The starting design was a 69-residue minibinder with three helices, modelled against a DUF177 domain-containing protein from Parachlamydiaceae.

Target sequence, possibly one domain of the protein: MDDVFKIYVDQLRDGHEKDIHESLSPEFLDVNERDLDFKKIVELKGVAYTAEDELVLNWTIQAEALIACSICDEKVPVEIYIDNFYHSEPLSEIKGAIFNFKDLLRETILLEVPAFAECNDGNCPRRQEVSKYLKEPSQDQTDEEDGYQPFADLDWKQ

Starting binder: GPSIEDVARAFAEWYERQGGDDELAEEYLRELLRVALPQMSEAFVERQAQKILARLRFQMAIRARRRNQ

Backbone model:
């Protein structure tokens, strides 16, 4: 069950600041993409409190994305580190004095996934192979080669 | 020349400023990638542009929903 994602606001009404320390299975990120995966525990640390009729969250979030290398498609670990995440929620919008942060946390992490990753610290070993078999300058073929694909002419590493 | 990562980062900043106007976005990204990767085929450039743009579209949808509460 997903009770780990719940904040019971009644526990904060006396001005108490609650420490939040959660080590979460990445399953809640609910990723179903070929090029993106999460396998490691998501770490969430920080505080929750109420102020001026709002629930306030101030957290540090750490996750690790596995992103397909844009050159060779091997998964690359990329750290997602969010320091000083801040969120406020009006208490009037919190039904039953229970705030579920599952979707908020999921979206916050996914917003930080980079659009591009490359293995080997930006030096994919297969980058040179791809460049070698790409289009060479034409000597006699001018103008209208719109469908030419250099990879179709070559037997890529089997 | 700029890396694919540099291109993706610069494009993401531009895309957010333009409010996610998709009619010009893919062609602009392809143009940037052609400059950064002059020896890569059009098929490769197209694939990378589509992957980058798909990620950014997803993220912009989240941001738009949050603005609407």
């Amino acid at each position: 069950m997903d009770d780990v994602f719940k904040i019971y606001v009644d526990q904060l009404r006396d001005g108490h600041e609650k420490d939040i320390h959660e080590s979460l299975s990445p399953e809640f990120l609910d990723v179903n993409e070929r090029d993106l995966d999460f396998k490691k525990i998501v770490e969430l640390k920080g505080v929750a409190y109420t102020a001026e009729d709002e629930l306030v969250l101030n957290w540090t979030i750490q996750a690790e994305a596995l992103i397909a290398c844009s050159i060779c498609d091997e998964k690359v670990p990329v750290e997602i580190y969010i320091d000083n995440f801040y969120h406020s929620e009006p208490l009037s919008e919190i039904k039953g004095a229970i705030f579920n942060f599952k979707d908020l946390l999921r979206e916050t992490i996914l917003l930080e996934v980079p659009a591009f990753a490359e293995c080997n610290d930006g030096n994919c070993p297969r980058r040179q192979e791809v460049s070698k078999y790409l289009k060479e300058p034409s000597q006699d073929q001018t103008d209208e080669e719109d469908g030419y694909q250099p990879f179709a002419d070559l037997d890529w590493k089997q | 020349g700029p890396s694919i990562e540099d291109v993706a980062r610069a494009f993401a900043e531009w895309y957010e400023r333009q409010g996610g106007d998709d009619e010009l976005a893919e062609e602009y990204l392809r143009e940037l990638l052609r400059v950064a990767l002059p020896q890569m085929s059009e098929a490769f450039v197209e694939r990378q542009a589509q992957k980058i743009l798909a990620r950014l579209r997803f993220q912009m949808a989240i941001r738009a929903r949050r603005r609407n509460q």

The binder lay mainly on its third helix, which ran from the target's S70–D73 stretch, past acidic E33 and D35, to the target helix bearing E107 and L111. Its first helix touched target F116, and the loop before the third reached target V130 and L134. All structures and effects of sequence changes here were inferred by computation, not measured.

## Round 1: K51R

Binder K51, on helix 3, formed salt bridges with target D35 and D73. On the matter of K51R, predicted binding was essentially unaffected. Arginine kept both bridges, suggesting that either positive side chain suited this acidic pair. The starting design stayed in place.

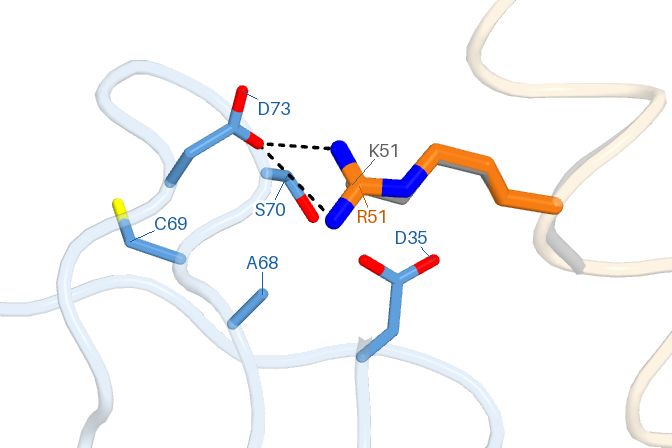
K51R beside target D35 and D73, with the old side chain gray, the new one orange and target residues blue. Here and below, any dashes link polar atoms that lie close in one sampled model; a bond that most other predictions lack is treated as absent in the text.

## Round 2: I4L, Q48A, Q59V

Binder I4 rested on target F116, Q48 hydrogen-bonded to the backbone of target S70, and Q59 to that of target L110, L111 and V113. All told, the variant was predicted to bind far more weakly. It could not be placed reliably and was dropped. Alanine and valine side chains cannot make those hydrogen bonds, though no swap could be blamed individually.

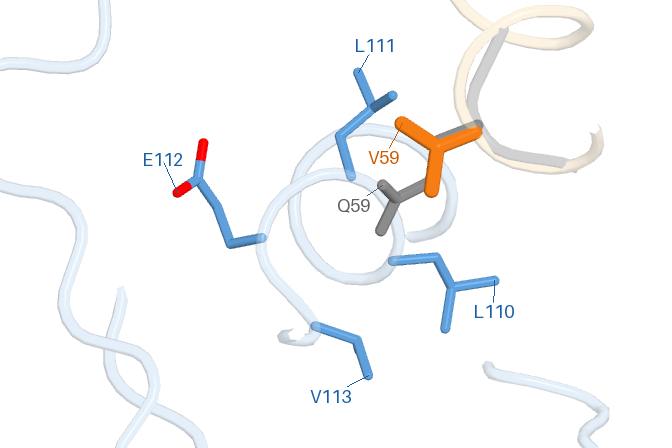
Q59V beside target L110, L111 and V113.

## Round 3: F44L

Binder F44, early in helix 3, lay against target I71. Applied to this binder, F44L was predicted to be severely detrimental. No dependable pose emerged. Leucine is hydrophobic too, so the ring's size and flat shape probably mattered.

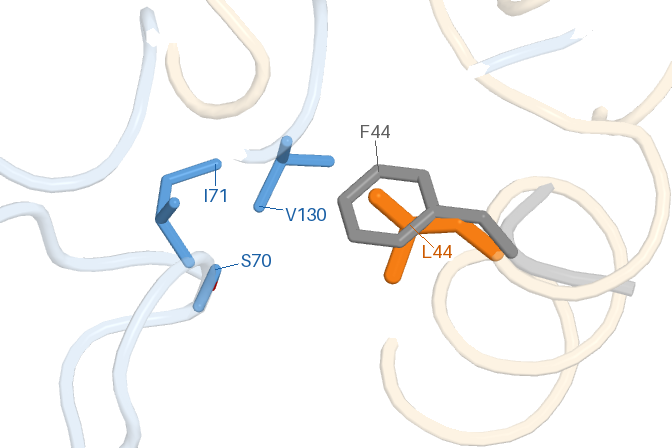
F44L near target S70, I71 and V130.

## Round 4: Q59M

Binder Q59 leaned on target L111 while its amide bonded to the surrounding backbone. For the Q59M variant, binding probably deteriorated sharply. The model found no convincing arrangement. Methionine has similar reach but no hydrogen-bond donor, suggesting that this stretch of exposed backbone needed a polar partner.

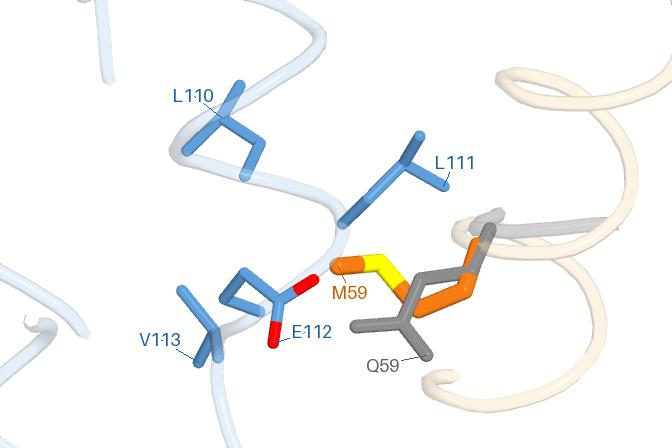
Q59M beside target L110, L111 and V113.

## Round 5: F44Y, R65M, R66K

Binder F44 touched target I71. At the far end of helix 3, R65 and R66 both paired with target E107, and R66 also hydrogen-bonded to target T108 and the L104 backbone. With these swaps, predicted binding suffered badly, and the pose became uncertain. The added hydroxyl, the missing charge or lysine's more limited hydrogen bonding could each have contributed.

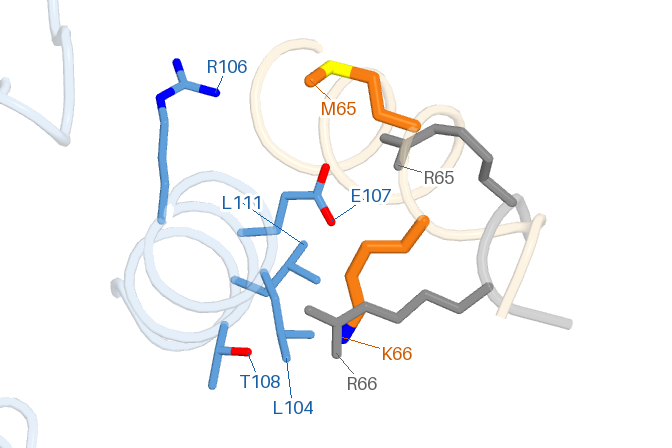
R66K and R65M near target L104, E107 and T108.

## Round 6: Q48N, F58A, Q59R

Along helix 3, Q48 bonded to target S70, F58 lay on target L110, and Q59 held the target backbone around L111. All told, this variant was predicted to bind more strongly, and it became the best design so far.

N48 only grazed target S70, A58 only grazed target E33, and K51 lost its bridge to target D35. R59 still leaned on target L111 and bonded to the V113 backbone, perhaps tolerated because arginine, unlike methionine or valine, donates hydrogen bonds. These thinner contacts did not explain the gain.

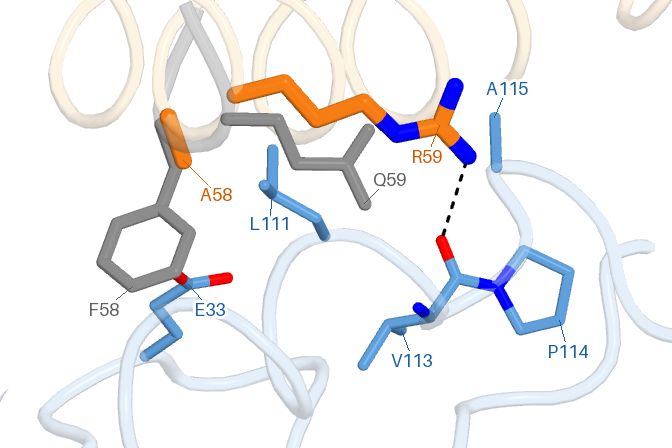
Q59R and F58A near target E33, L111 and V113.

## Round 7: N48D

Binder N48 made only glancing contact with target S70. Applied to this binder, N48D was predicted to be roughly neutral. Aspartate hydrogen-bonded to target S70, but the binder shifted, and its W14 and L32 left target L154. The changes may have cancelled out, and the swap was not kept.

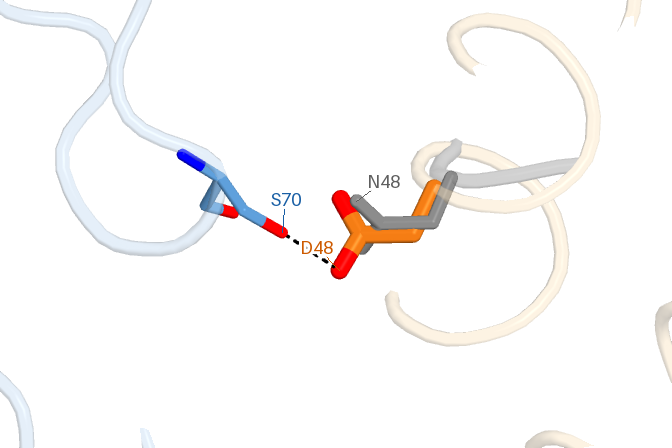
N48D beside target S70.

## Round 8: R65M

Binder R65 formed a salt bridge with target E107. For the R65M variant, binding probably deteriorated a great deal. Methionine hardly reached the glutamate and offered it no countercharge, the likely cause. This swap may also have been enough to account for round 5.

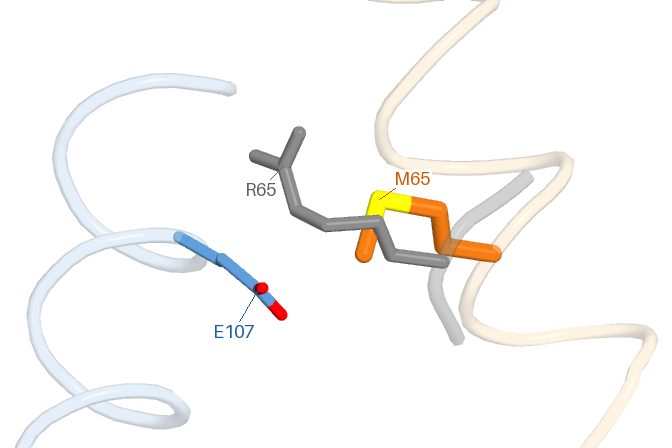
R65M beside target E107.

## Round 9: A10E, R17E, F44E

On helix 1, A10 brushed target L154–W156 and R17 bonded to the backbone of target D153. Binder F44 now lay against both I71 and Y133 of the target. On the matter of these three glutamates, predicted binding suffered.

E10 and E17 found no lasting partners, while E44 traded hydrophobic contacts for a salt bridge with target R126. The binder shifted, losing contacts with target L154 and K135. Negative charge near the target's acidic tail may have added to the cost of removing the ring.

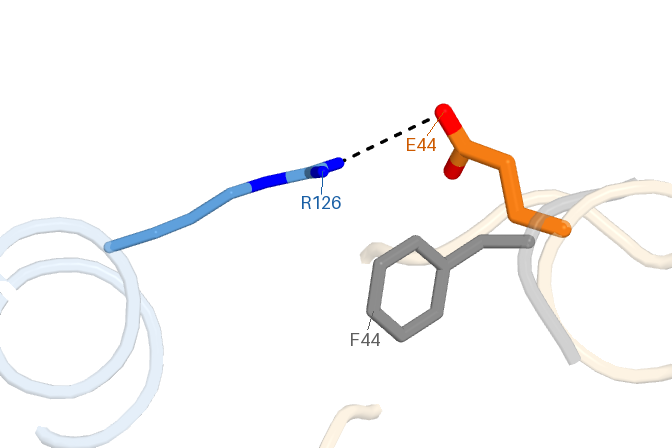
F44E beside target R126.

## Round 10: E5N, D6E, Y28D

Binder E5 rested on target F116, and D6 skimmed target W156. Y28, on helix 2, covered target P150 and L154 and bonded to the P150 backbone. All told, the variant was predicted to bind much more weakly, with no trustworthy pose. Replacing a ring with a short carboxylate against nonpolar residues was a plausible cause, but was not tested alone.

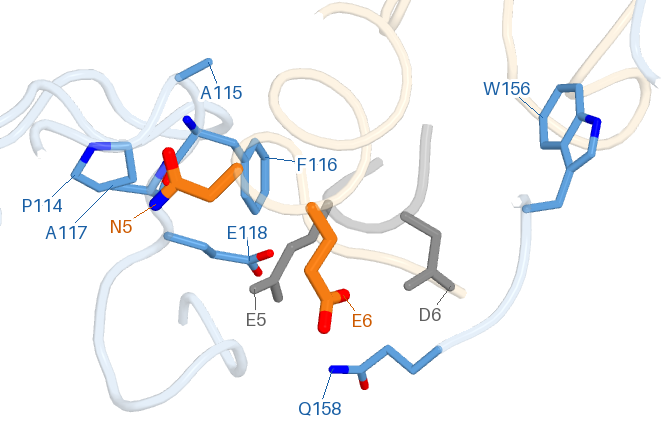
E5N and D6E near target F116 and W156.

## Round 11: R9L, Y28E, I62D

Binder R9 had no regular partner, Y28 lay on target P150 and L154, and I62 sat against target E107, L110 and L111. Applied together, these swaps were predicted to be highly detrimental. Again the binder could not be positioned with confidence. Two largely nonpolar contacts had been given acidic side chains, one beside a target glutamate, and either might have been responsible.

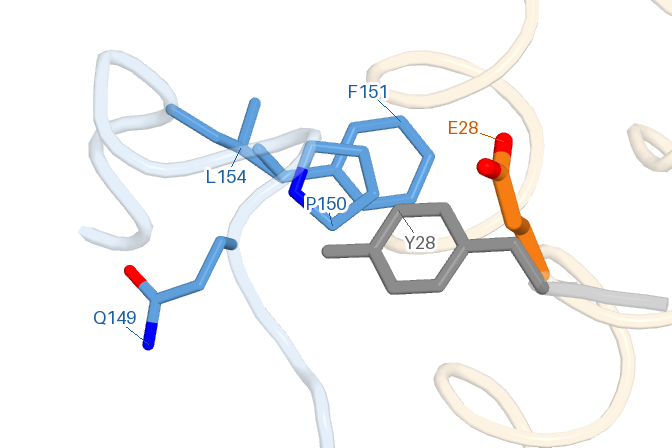
Y28E near target P150, F151 and L154.

## Round 12: R55L

Binder R55, midway along helix 3, paired with target E33 and lay across V113 and A115. For the R55L variant, binding probably fell steeply. Leucine kept both nonpolar contacts but lost the salt bridge, which pointed to the charge pair as the important part.

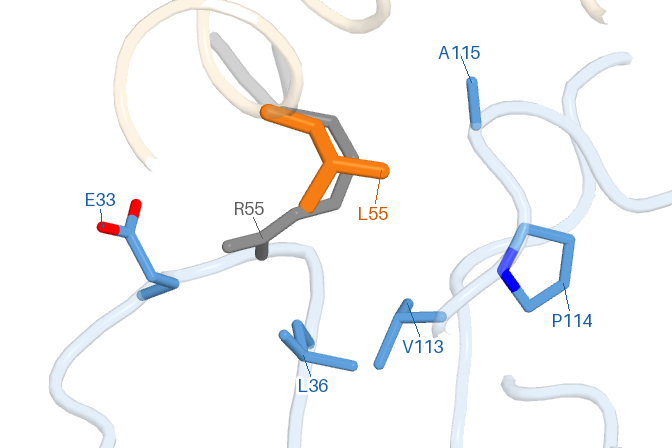
R55L near target E33, V113 and A115.

## Round 13: F11M, S41N, I62T

Binder F11 just reached target L154, loop residue S41 met target Y133 through packing and a backbone hydrogen bond, and I62 touched target E107, L110 and L111. With this combination, predicted binding suffered.

M11 made no consistent contact, N41 added contacts with target K132 and K135, and T62 kept isoleucine's neighbours. However, binder R65 lost its bridge to target E107, and R59 its bond to target V113. Those losses may have outweighed the gains at the loop.

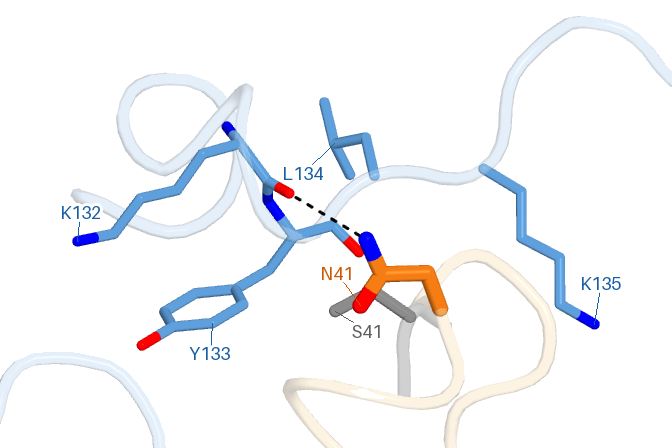
S41N beside target K132, Y133 and K135.

## Round 14: S41N, F44M, R66K

Binder S41 and F44 both touched target Y133, F44 also met target I71, and R66 linked target L104, E107 and T108. All told, the variant was predicted to bind far more weakly.

The pose shifted: N41 moved to target L134, and M44 touched target I71 and V130 but not Y133. K66 merely rested against target E107, without the salt bridge or hydrogen bonds. Arginine's branched tip probably held a network that lysine could not, though the other swaps shared suspicion.

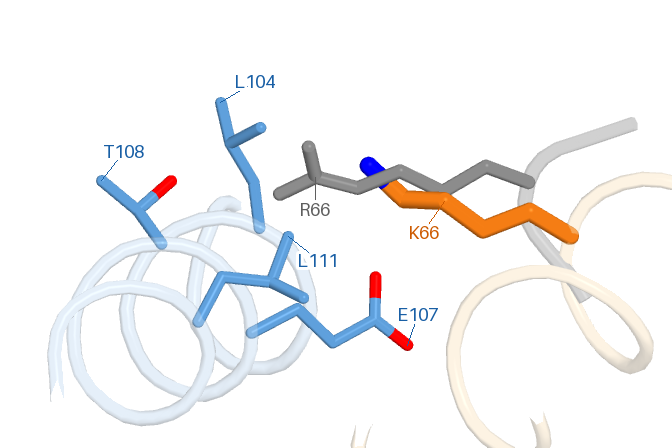
R66K near target L104, E107 and T108.

## Round 15: I4H

Binder I4, at the start of helix 1, sat against target F116. Applied to this binder, I4H was predicted to be beneficial, and the variant became the best design so far. Histidine kept the contact, and binder A8 now met the same phenylalanine. A flat ring may have let the helix settle more closely around it.

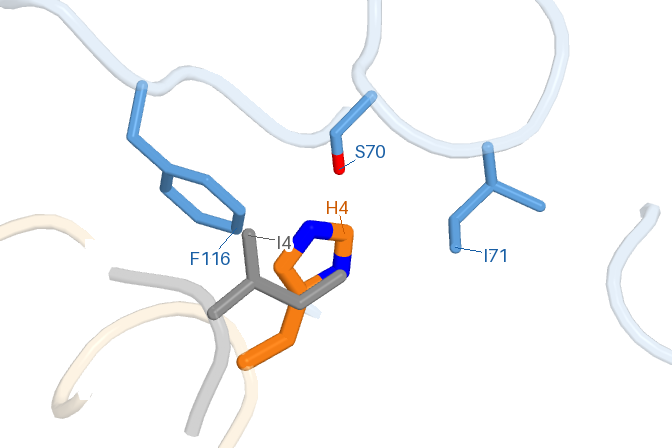
I4H near target S70, I71 and F116.

## Round 16: L32F, R55K, R59A

Binder L32, on helix 2, touched target F151, R55 paired with target E33, and R59 bonded to the backbone of target V113. For this variant, binding probably weakened greatly.

The binder shifted, bringing F32 onto target F116 and W156, while H4 and E5 left F116 and E5 approached the like-charged target E112. K55 turned toward target L36 and I67, abandoning E33 despite its charge, and A59 kept only nonpolar contacts. Both helix 3 losses echoed earlier rounds, though neither was isolated here.

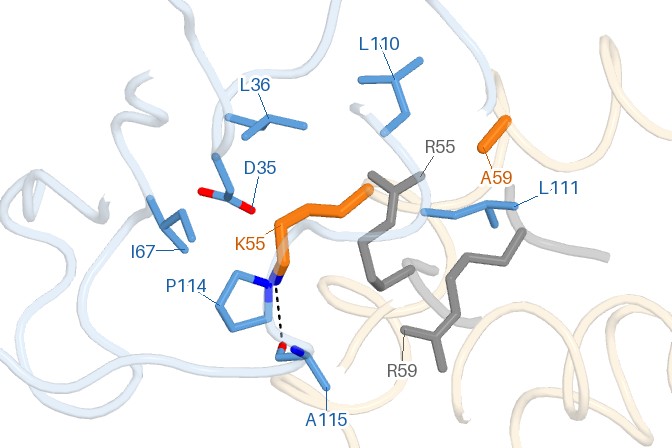
R55K and R59A near target L36, I67, L110 and L111.

## Round 17: E5K, V35A, F44L

Binder E5 lay on target F116, V35 had no consistent partner, and F44 spanned target I71 and Y133. On the matter of these swaps, predicted binding suffered heavily.

K5 and L44 made only faint contacts, A35 had no steady partner either, and the binder's loop lost backbone hydrogen bonds to target Y133 and K135. Given round 3, F44L was the likeliest cause; the ring may have helped seat that loop.

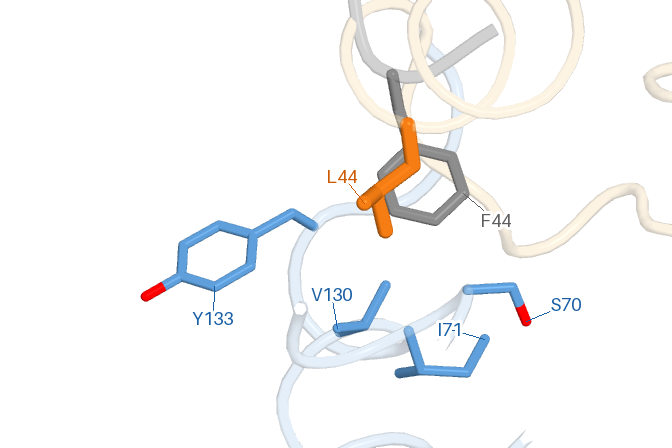
F44L near target I71, V130 and Y133.

## Round 18: N48D, K51R, R59Q

Binder N48 now bonded to the backbone of target S70. K51 paired with target D73, touched D35 and bonded to the C69 backbone, while R59 bonded to the backbone of target V113. All told, the variant was predicted to bind more strongly, and it was kept.

D48 scarcely touched target S70, but binder R47 gained a bond to that backbone. R51 bridged both target aspartates, and Q59 recovered its bonds to target L110 and L111. N48D and K51R had each looked neutral in earlier designs, so the restored glutamine was an appealing explanation, though the swaps may have worked together.

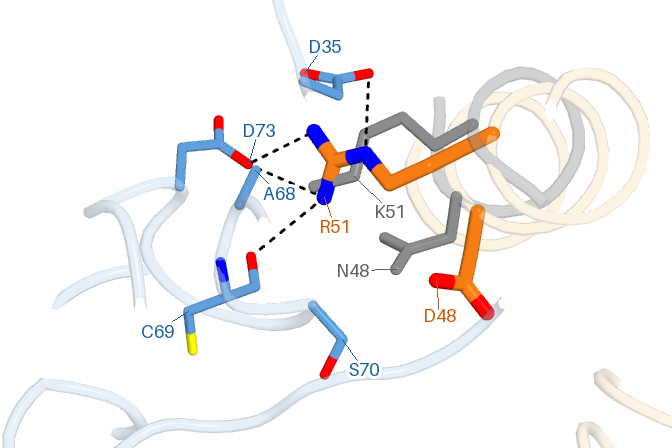
K51R and N48D near target D35, C69, S70 and D73.

## What the target wants

The best design overall came from round 18, carrying I4H, Q48D, K51R and F58A relative to the start. It had a confidently modelled interface and was predicted to bind far better than the starting design.

Final binder: GPSHEDVARAFAEWYERQGGDDELAEEYLRELLRVALPQMSEAFVERDAQRILARLRAQMAIRARRRNQ

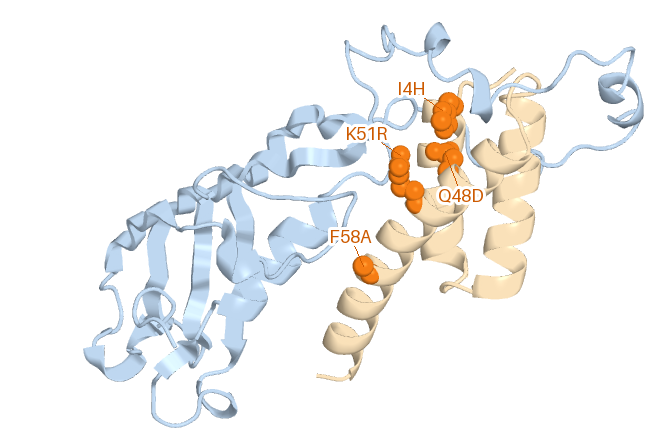
The final complex, with the target pale blue, the binder pale orange and side chains that differ from the start as orange spheres.

The predictions favored a third helix that met the target's acids with positive side chains: binder R47 at D73, lysine or arginine at position 51 between D35 and D73, R55 at E33, and R65 and R66 at E107. Position 59 needed a hydrogen-bond donor for the target's L110–V113 backbone, with glutamine making the fullest set of bonds.

They also favored rings against the target's nonpolar patches: binder F44 on I71 and Y133, H4 on F116 and, less certainly, Y28 on P150 and L154. Binder I62 supplied nonpolar packing on target L111, and the binder's 38–41 loop paired with the backbone of target Y133 and K135. Positions 48 and 58 tolerated smaller side chains.

The clearest things to avoid were nonpolar replacements at binder positions 55, 59 and 65, and leucine at 44. Other substitutions at 44, lysine at 55 or 66, and acids at 28 or 62 also looked unfavorable, though they were only tried alongside other swaps.